# Side-chain changes in a minibinder against signal peptidase I

The binder covers a surface of signal peptidase I from Enterobacterales made up of an exposed strand and the loops and short helices around it. The starting design is a 69-residue minibinder whose first strand runs alongside that target strand. All structures and binding effects here come from computation, not measurement.

Target sequence: MHLKKLYKRISKKKRGWGRQSLYMLIIVATVAPASHYILNRFSIGIDPQNYPCLPEHRIYLIDKMDKDIQKGKIFAFRSEYISSIAIKFIDGVAGDKVRVNPEETTVNELMVGEGLLLARESGHTEQELQREGIIPAGHIWLMGRTKVSFDSRYWGVLPIENVIGRAYPIW

Starting design: SLKYNHMVNKKDGKFTLFIDNEEGAEEIDRVFKKHGIKYKAKEKKAADGDIYYTFEYDDKDWQIVKKYL

The predicted pose of the binder on its target:
Amino acid sequence: MHLKKLYKRISKKKRGWGRQSLYMLIIVATVAPASHYILNRFSIGIDPQNYPCLPEHRIYLIDKMDKDIQKGKIFAFRSEYISSIAIKFIDGVAGDKVRVNPEETTVNELMVGEGLLLARESGHTEQELQREGIIPAGHIWLMGRTKVSFDSRYWGVLPIENVIGRAYPIW
Amino acid sequence: SLKYNHMVNKKDGKFTLFIDNEEGAEEIDRVFKKHGIKYKAKEKKAADGDIYYTFEYDDKDWQIVKKYL
Repeated sequence: MHLKKLYKRISKKKRGWGRQSLYMLIIVATVAPASHYILNRFSIGIDPQNYPCLPEHRIYLIDKMDKDIQKGKIFAFRSEYISSIAIKFIDGVAGDKVRVNPEETTVNELMVGEGLLLARESGHTEQELQREGIIPAGHIWLMGRTKVSFDSRYWGVLPIENVIGRAYPIW
Repeated sequence: SLKYNHMVNKKDGKFTLFIDNEEGAEEIDRVFKKHGIKYKAKEKKAADGDIYYTFEYDDKDWQIVKKYL
């Protein structure tokens, strides 16, 4: 009976296939958690060409773990006033004075936008949109950099809870 | 004019006034009742735990309300 010979043949085969299975398991165990982290942290946002809010880029990387509110930086948010994820600058924070006029919009007397071209599309007159006030606690003022940006000029402040994350231009 | 932090949002023929102080909210409540303005008031909590107040009213009353802002 040649049990030693049979055992050696089985062992060599299993060792070879066992090593490949071990390498595959290690690769999956490494790639799966890394992919899960990346997919949970980052997403892609698009600024539509029809009503661009930002003039130079259309595709943004959103870091959903970076919600540190910074004036003059680009963020992604959800809003009841916009059906999709919006990408805009945060130009005002709590305590800042906002003034909206048909000619310009200012935050703390610095111009952040020009015109009210979407007033009729927003369902309001320019006179109804003309206003001033101080941003309340826990709220932000959102502006694009084009005249066709549908932003806080027309719908006002947004809670900071609506911020999805910091946005970085890709393309 | 109202001396507390406030701002107005606009949507679908309605205005929403945001006020972050109880005294300011009580002042606006009195104004709305004085003029017979139909409104919906809510107390809400911001992300940082601060309390703020919202007053929703029809845009037909915006000129009256604006005088007190």

Each mutant is made from, and compared with, the incumbent, meaning the best design so far. Changed residues always belong to the binder.

## 1. M7→F

M7, on the first strand, rests against target G133, W141 and V157. With M7→F, the binder is predicted to grip the target better. The ring keeps those partners and adds V98, R131, E132 and G156, probably by filling a largely hydrophobic pocket more completely. This mutant becomes the incumbent.

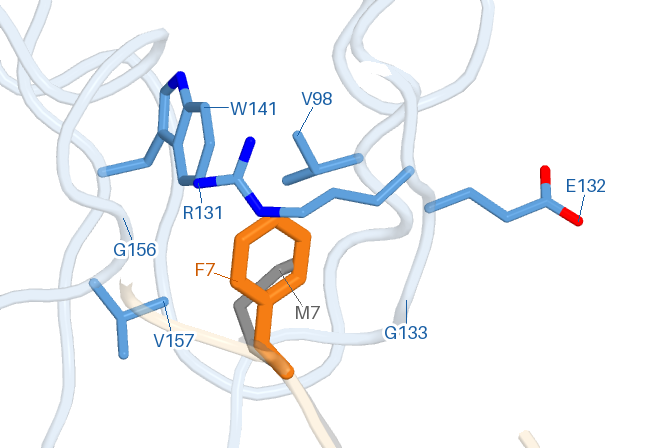
M7→F, with the old side chain gray, the new one orange and target residues, including V98, W141 and V157, blue. Dashes in these pictures mark polar contacts in a single prediction; the text goes by what most predictions agree on, which may be fewer bonds.

## 2. D59→K

D59, on the second helix, has no stable contact with the target. For D59→K, the computed result is a loss of binding relative to the incumbent. K59 forms a salt bridge with target E128, but binder N9 loses its hydrogen bond to target Y81 and its packing against W155, which may outweigh the new charge pair.

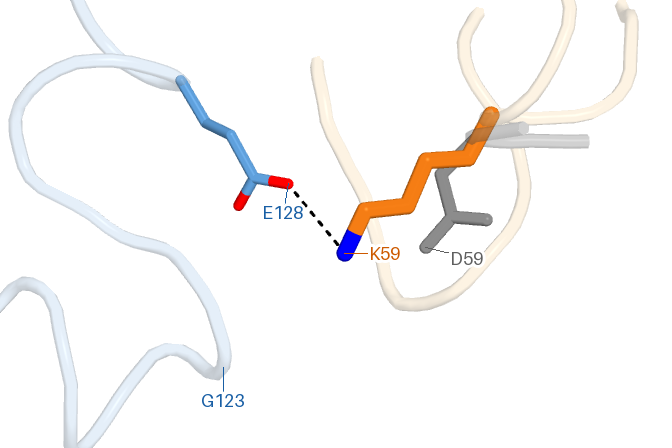
D59→K beside target G123 and E128.

## 3. N9→F

N9, on the first strand, hydrogen-bonds to target Y81 and the V157 backbone while lying against W155, G156 and V157. If we introduce N9→F, we see far looser predicted binding. The binder cannot be placed reliably. A bulky ring without hydrogen-bonding groups is presumably a poor substitute for the small amide.

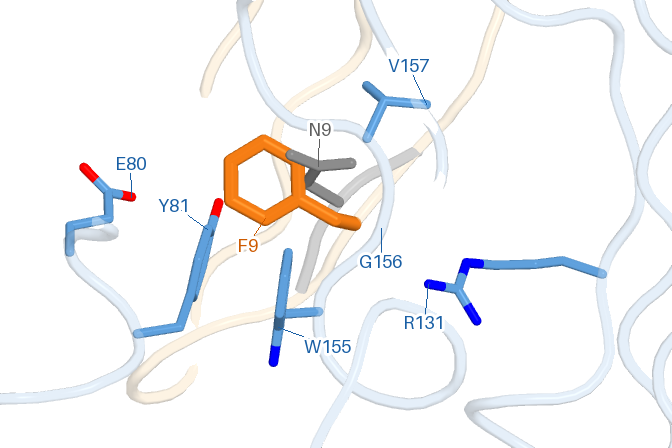
N9→F, overlaid on the incumbent's pose, near target Y81, W155 and V157.

## 4. F7→E/K11→Y

F7 occupies the pocket by target W141, while K11, on the same strand, touches target Y81 and hydrogen-bonds to the E80 backbone. The modelled effect of F7→E/K11→Y is greatly reduced engagement. No dependable bound structure emerges. Burying a charge at position 7 is a plausible cause, although the changes are not separated.

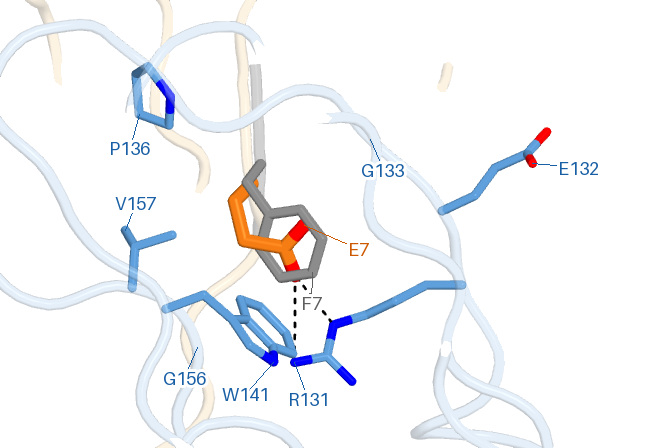
F7→E among target R131, W141 and V157.

## 5. V8→I/N9→Q

V8 hydrogen-bonds through its backbone to target R131, and N9 links target Y81 and V157. Predicted binding after V8→I/N9→Q is far worse than the incumbent's. The binder's position is uncertain, so contacts cannot show which change is responsible.

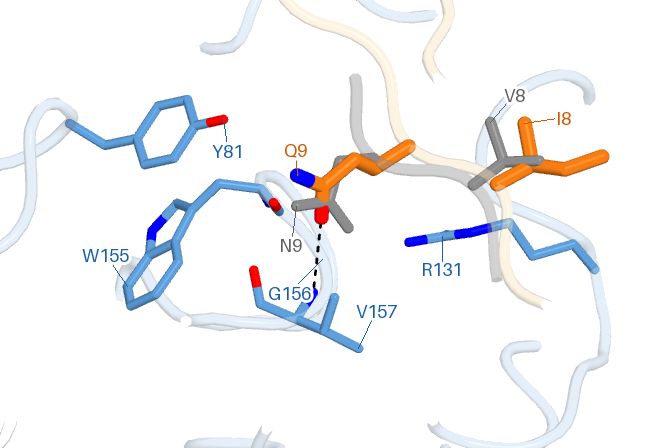
V8→I/N9→Q with target Y81, R131 and V157.

## 6. F7→Y

The F7 ring reaches target V98, W141 and V157, among others. With F7→Y, the binder is expected to grip less well. Tyrosine gains a hydrogen bond to target R131 but loses V98, and binder N9 loses its bond to target Y81. The added hydroxyl may shift the ring and disturb the strand.

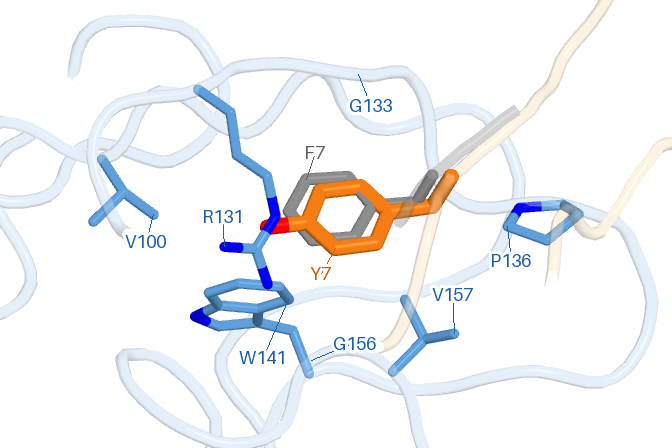
F7→Y with target V100, R131 and W141.

## 7. K10→I/D59→K

K10, on the first strand, lies against target H124, E128, L129 and the like-charged R131, and hydrogen-bonds to the E128 backbone. D59 has no lasting partner. For K10→I/D59→K, the computed result is a gain in binding.

I10 retains contact with target H124, L129 and R131 and a backbone hydrogen bond with W155, while K59 forms a salt bridge with target E128. Since D59→K alone was unfavorable, the gain seems to depend on K10→I, which may relieve repulsion from R131 and leave E128 free for K59. Both changes are carried forward.

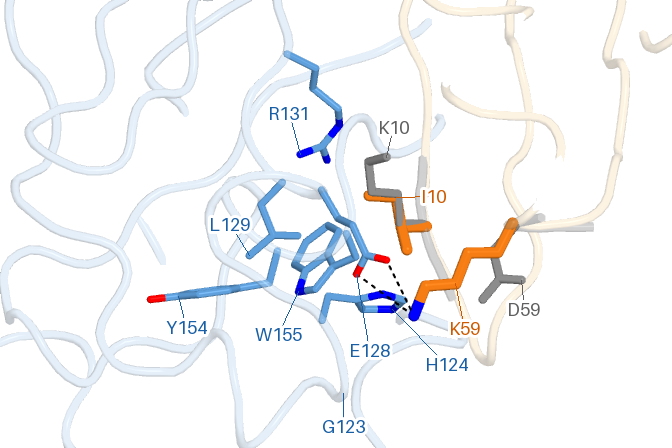
K10→I/D59→K with target H124, E128, L129 and R131.

## 8. N9→Y/D20→L

N9 bonds to target Y81 and V157, while D20, in a loop, touches target P136 and A137 and bonds to the A137 backbone. Introducing N9→Y/D20→L gives much looser modelled binding. No reliable arrangement is found. Both changes replace short hydrogen-bonding side chains, and either could be costly.

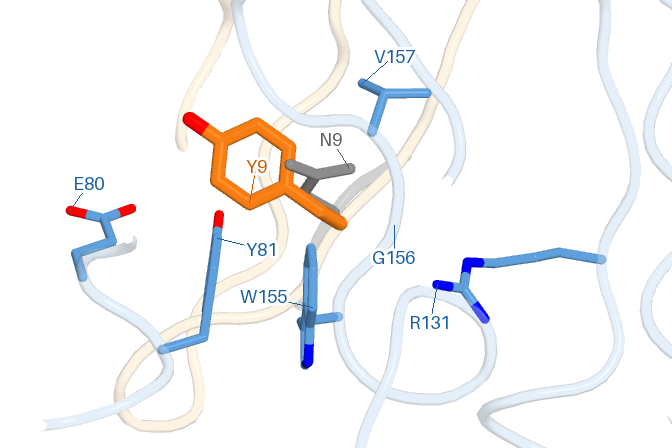
N9→Y, overlaid on the incumbent's pose, near target Y81, W155 and V157.

## 9. N9→Q

The N9 amide spans target Y81 and the V157 backbone. The predicted effect of N9→Q alone is reduced engagement. Glutamine bonds to the target backbone at W155 and V157 but misses Y81, and binder F7 loses target V98, R131 and E132. The extra methylene probably nudges the strand out of place.

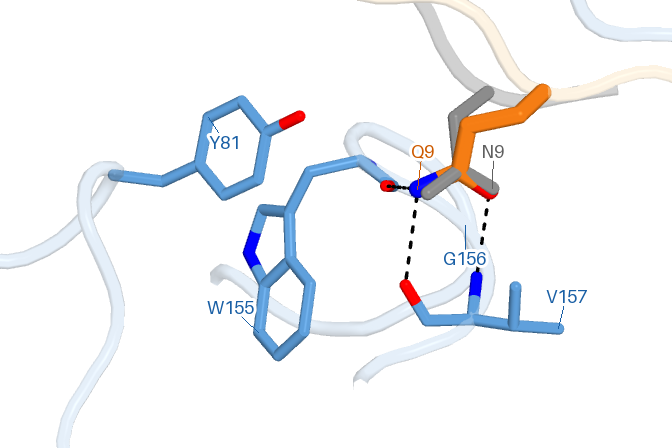
N9→Q with target Y81, W155, G156 and V157.

## 10. F18→I

F18, on the second strand, leans on target H139 and V157. Computed binding after F18→I is far better than the incumbent's. I18 keeps H139 and exchanges V157 for P136. The smaller, branched side chain may fit with less crowding, though this modest exchange does not fully explain so large a gain. The change is kept.

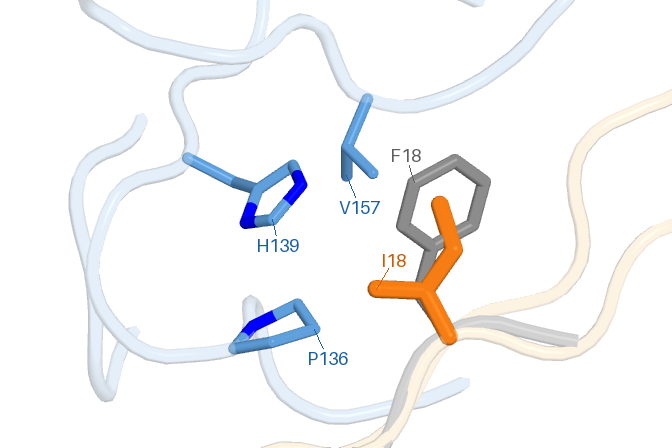
F18→I with target P136, H139 and V157.

## 11. A47→S

A47, in a loop, touches target I160 and E161. With A47→S, the predicted grip is about the same. Serine loses I160 but stays against E161 and bonds to it through the binder backbone, apparently an even trade. The incumbent retains A47.

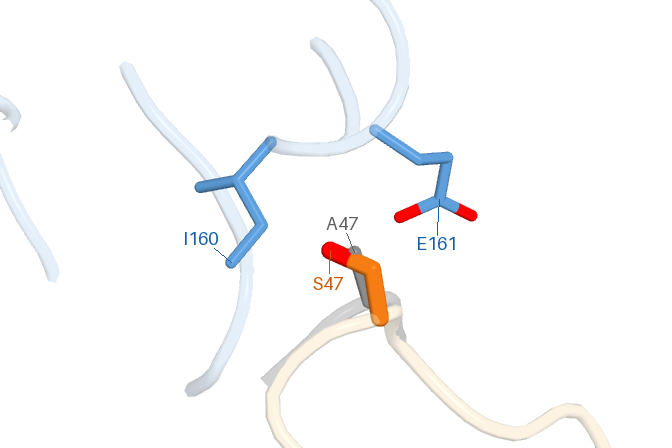
A47→S beside target I160 and E161.

## 12. Y52→F

Y52, on the fourth strand, sits against target H139. For Y52→F, the computed result is parity in binding with the incumbent. Phenylalanine makes the same contact, suggesting that the hydroxyl contributes little. Y52 stays.

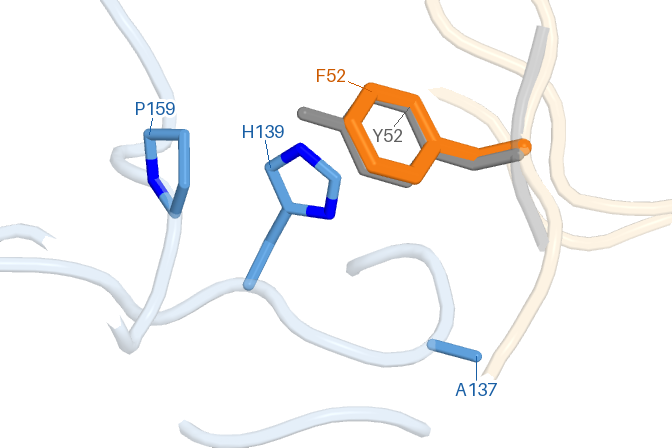
Y52→F with target A137, H139 and P159.

## 13. D50→V

D50, also on the fourth strand, contacts target A137. If we introduce D50→V, predicted binding holds steady. Valine also meets A137, so the charge seems unimportant here. The change is not adopted.

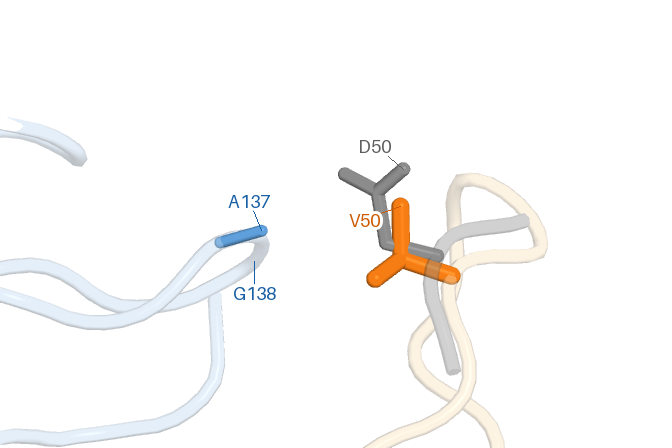
D50→V beside target A137 and G138.

## 14. D48→I

The loop residue D48 rests on target I160. D48→I leaves modelled engagement comparable to the incumbent's. Neither I48 nor binder A47 maintains contact with I160, which suggests that this edge of the interface contributes little. D48 is retained.

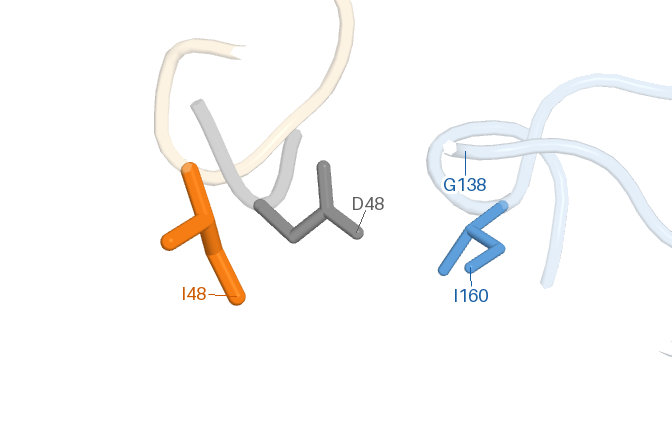
D48→I with target G138 and I160.

## 15. W62→Y

W62, on the second helix, lies against target R131. Predicted binding after W62→Y is on par with the incumbent's. Tyrosine meets target E128 instead, perhaps exchanging one peripheral contact for another. The incumbent stands.

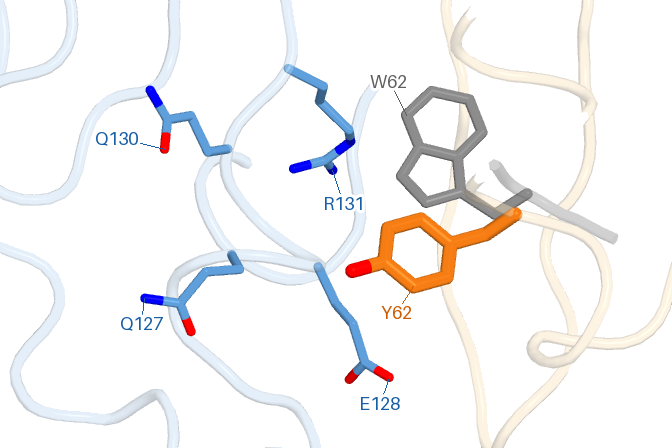
W62→Y with target Q127, E128, Q130 and R131.

## 16. F7→D/Y52→L

F7 fills the pocket lined by target V98 and W141, and Y52 touches target H139. With F7→D/Y52→L, the binder is predicted to grip far worse. L52 keeps H139, whereas D7 loses most of the pocket, touching target P136 and V157 and bonding to the latter's backbone. Binder N9 also loses its packing. Loss of the F7 ring is the likelier cause, but neither change is tested alone.

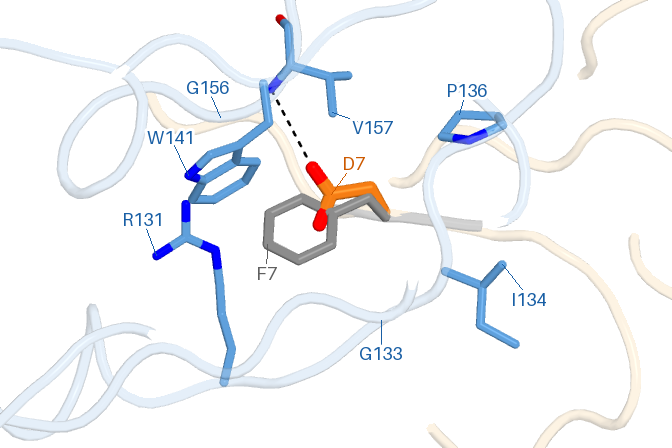
F7→D with target P136, W141 and V157.

## 17. D20→W

D20 nestles against target P136 and A137, accepting a hydrogen bond from the A137 backbone. For D20→W, the computed result is a large loss of binding. Tryptophan only grazes these residues, the bond disappears, and binder D48 and D50 lose their target contacts. The site probably suits a compact acceptor better than a large ring.

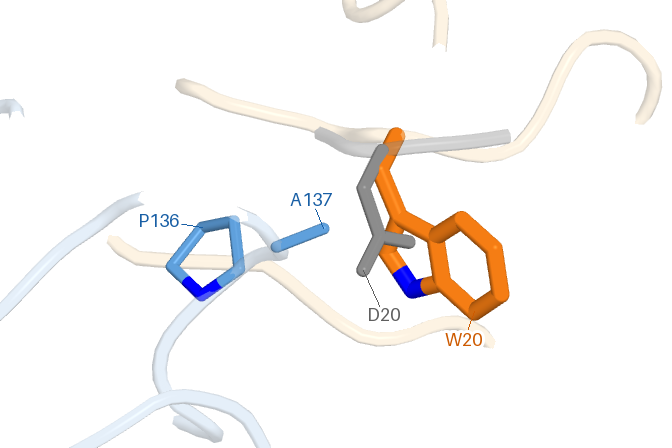
D20→W beside target P136 and A137.

## 18. N5→H

N5, in the loop before the first strand, touches target I134. Introducing N5→H leaves expected binding steady. Histidine preserves that contact and appears to add nothing, so N5 remains.

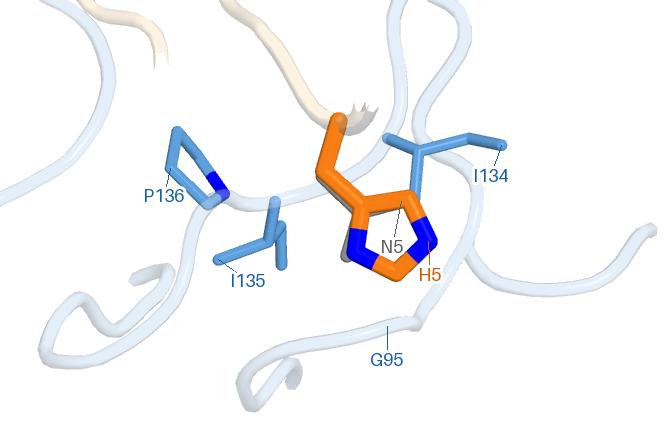
N5→H with target G95, I134 and P136.

## 19. N5→Y/I18→L

N5 contacts target I134, and I18 contacts target P136 and H139. The predicted effect of N5→Y/I18→L is reduced engagement. Y5 adds target G95, while L18 trades P136 for V157, restoring the contact pattern of F18. That reversal may explain the loss, although a contribution from Y5 cannot be excluded.

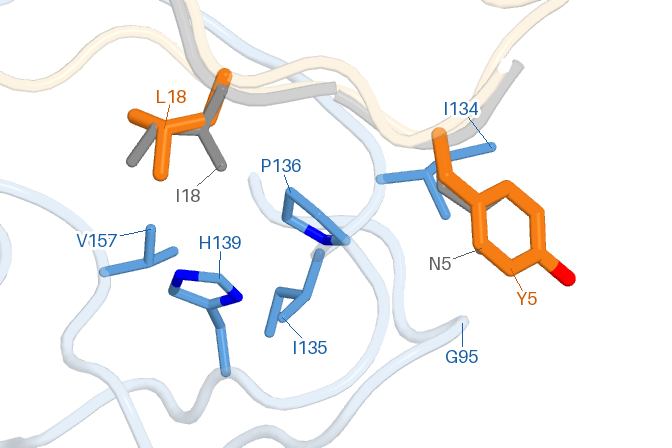
N5→Y/I18→L with target G95, I134, P136, H139 and V157.

## The best design and the target's preferences

The best design carries M7→F/K10→I/F18→I/D59→K. It is predicted to bind far better than the starting design, and its interface is modelled with confidence.

Final sequence: SLKYNHFVNIKDGKFTLIIDNEEGAEEIDRVFKKHGIKYKAKEKKAADGDIYYTFEYDKKDWQIVKKYL

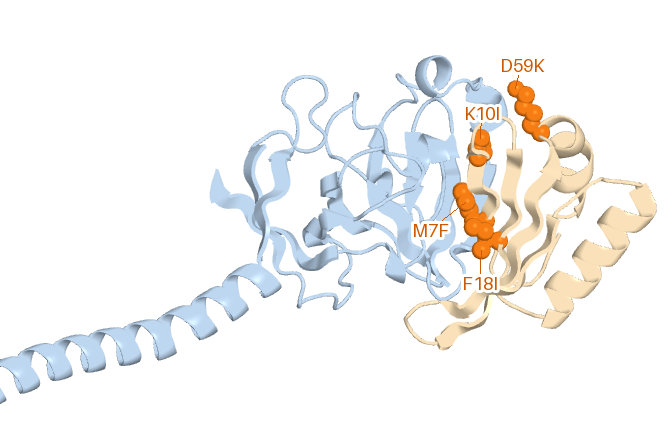
The final complex, with the target pale blue, the binder pale orange and side chains that differ from the start as orange spheres.

The predictions favor a first strand held by backbone hydrogen bonds to target R131, I134 and W155. On it, they favor phenylalanine at position 7 for the pocket by target V98 and W141, and asparagine at 9 to link target Y81 with the V157 backbone. Uncharged isoleucine at 10, beside target R131, is favored together with lysine at 59, facing target E128. Around target P136, A137 and H139, the preferred residues are branched isoleucine at 18 and a short hydrogen-bond acceptor, aspartate, at 20.

Binder positions 5, 47, 48, 50, 52 and 62 tolerate the single changes tried, without predicted gain. The computed results argue against a hydroxyl or, on the evidence of paired changes, an acid at position 7. They also disfavor longer or aromatic side chains at 9, large rings at 18 or 20, and lysine at 59 while lysine remains at 10.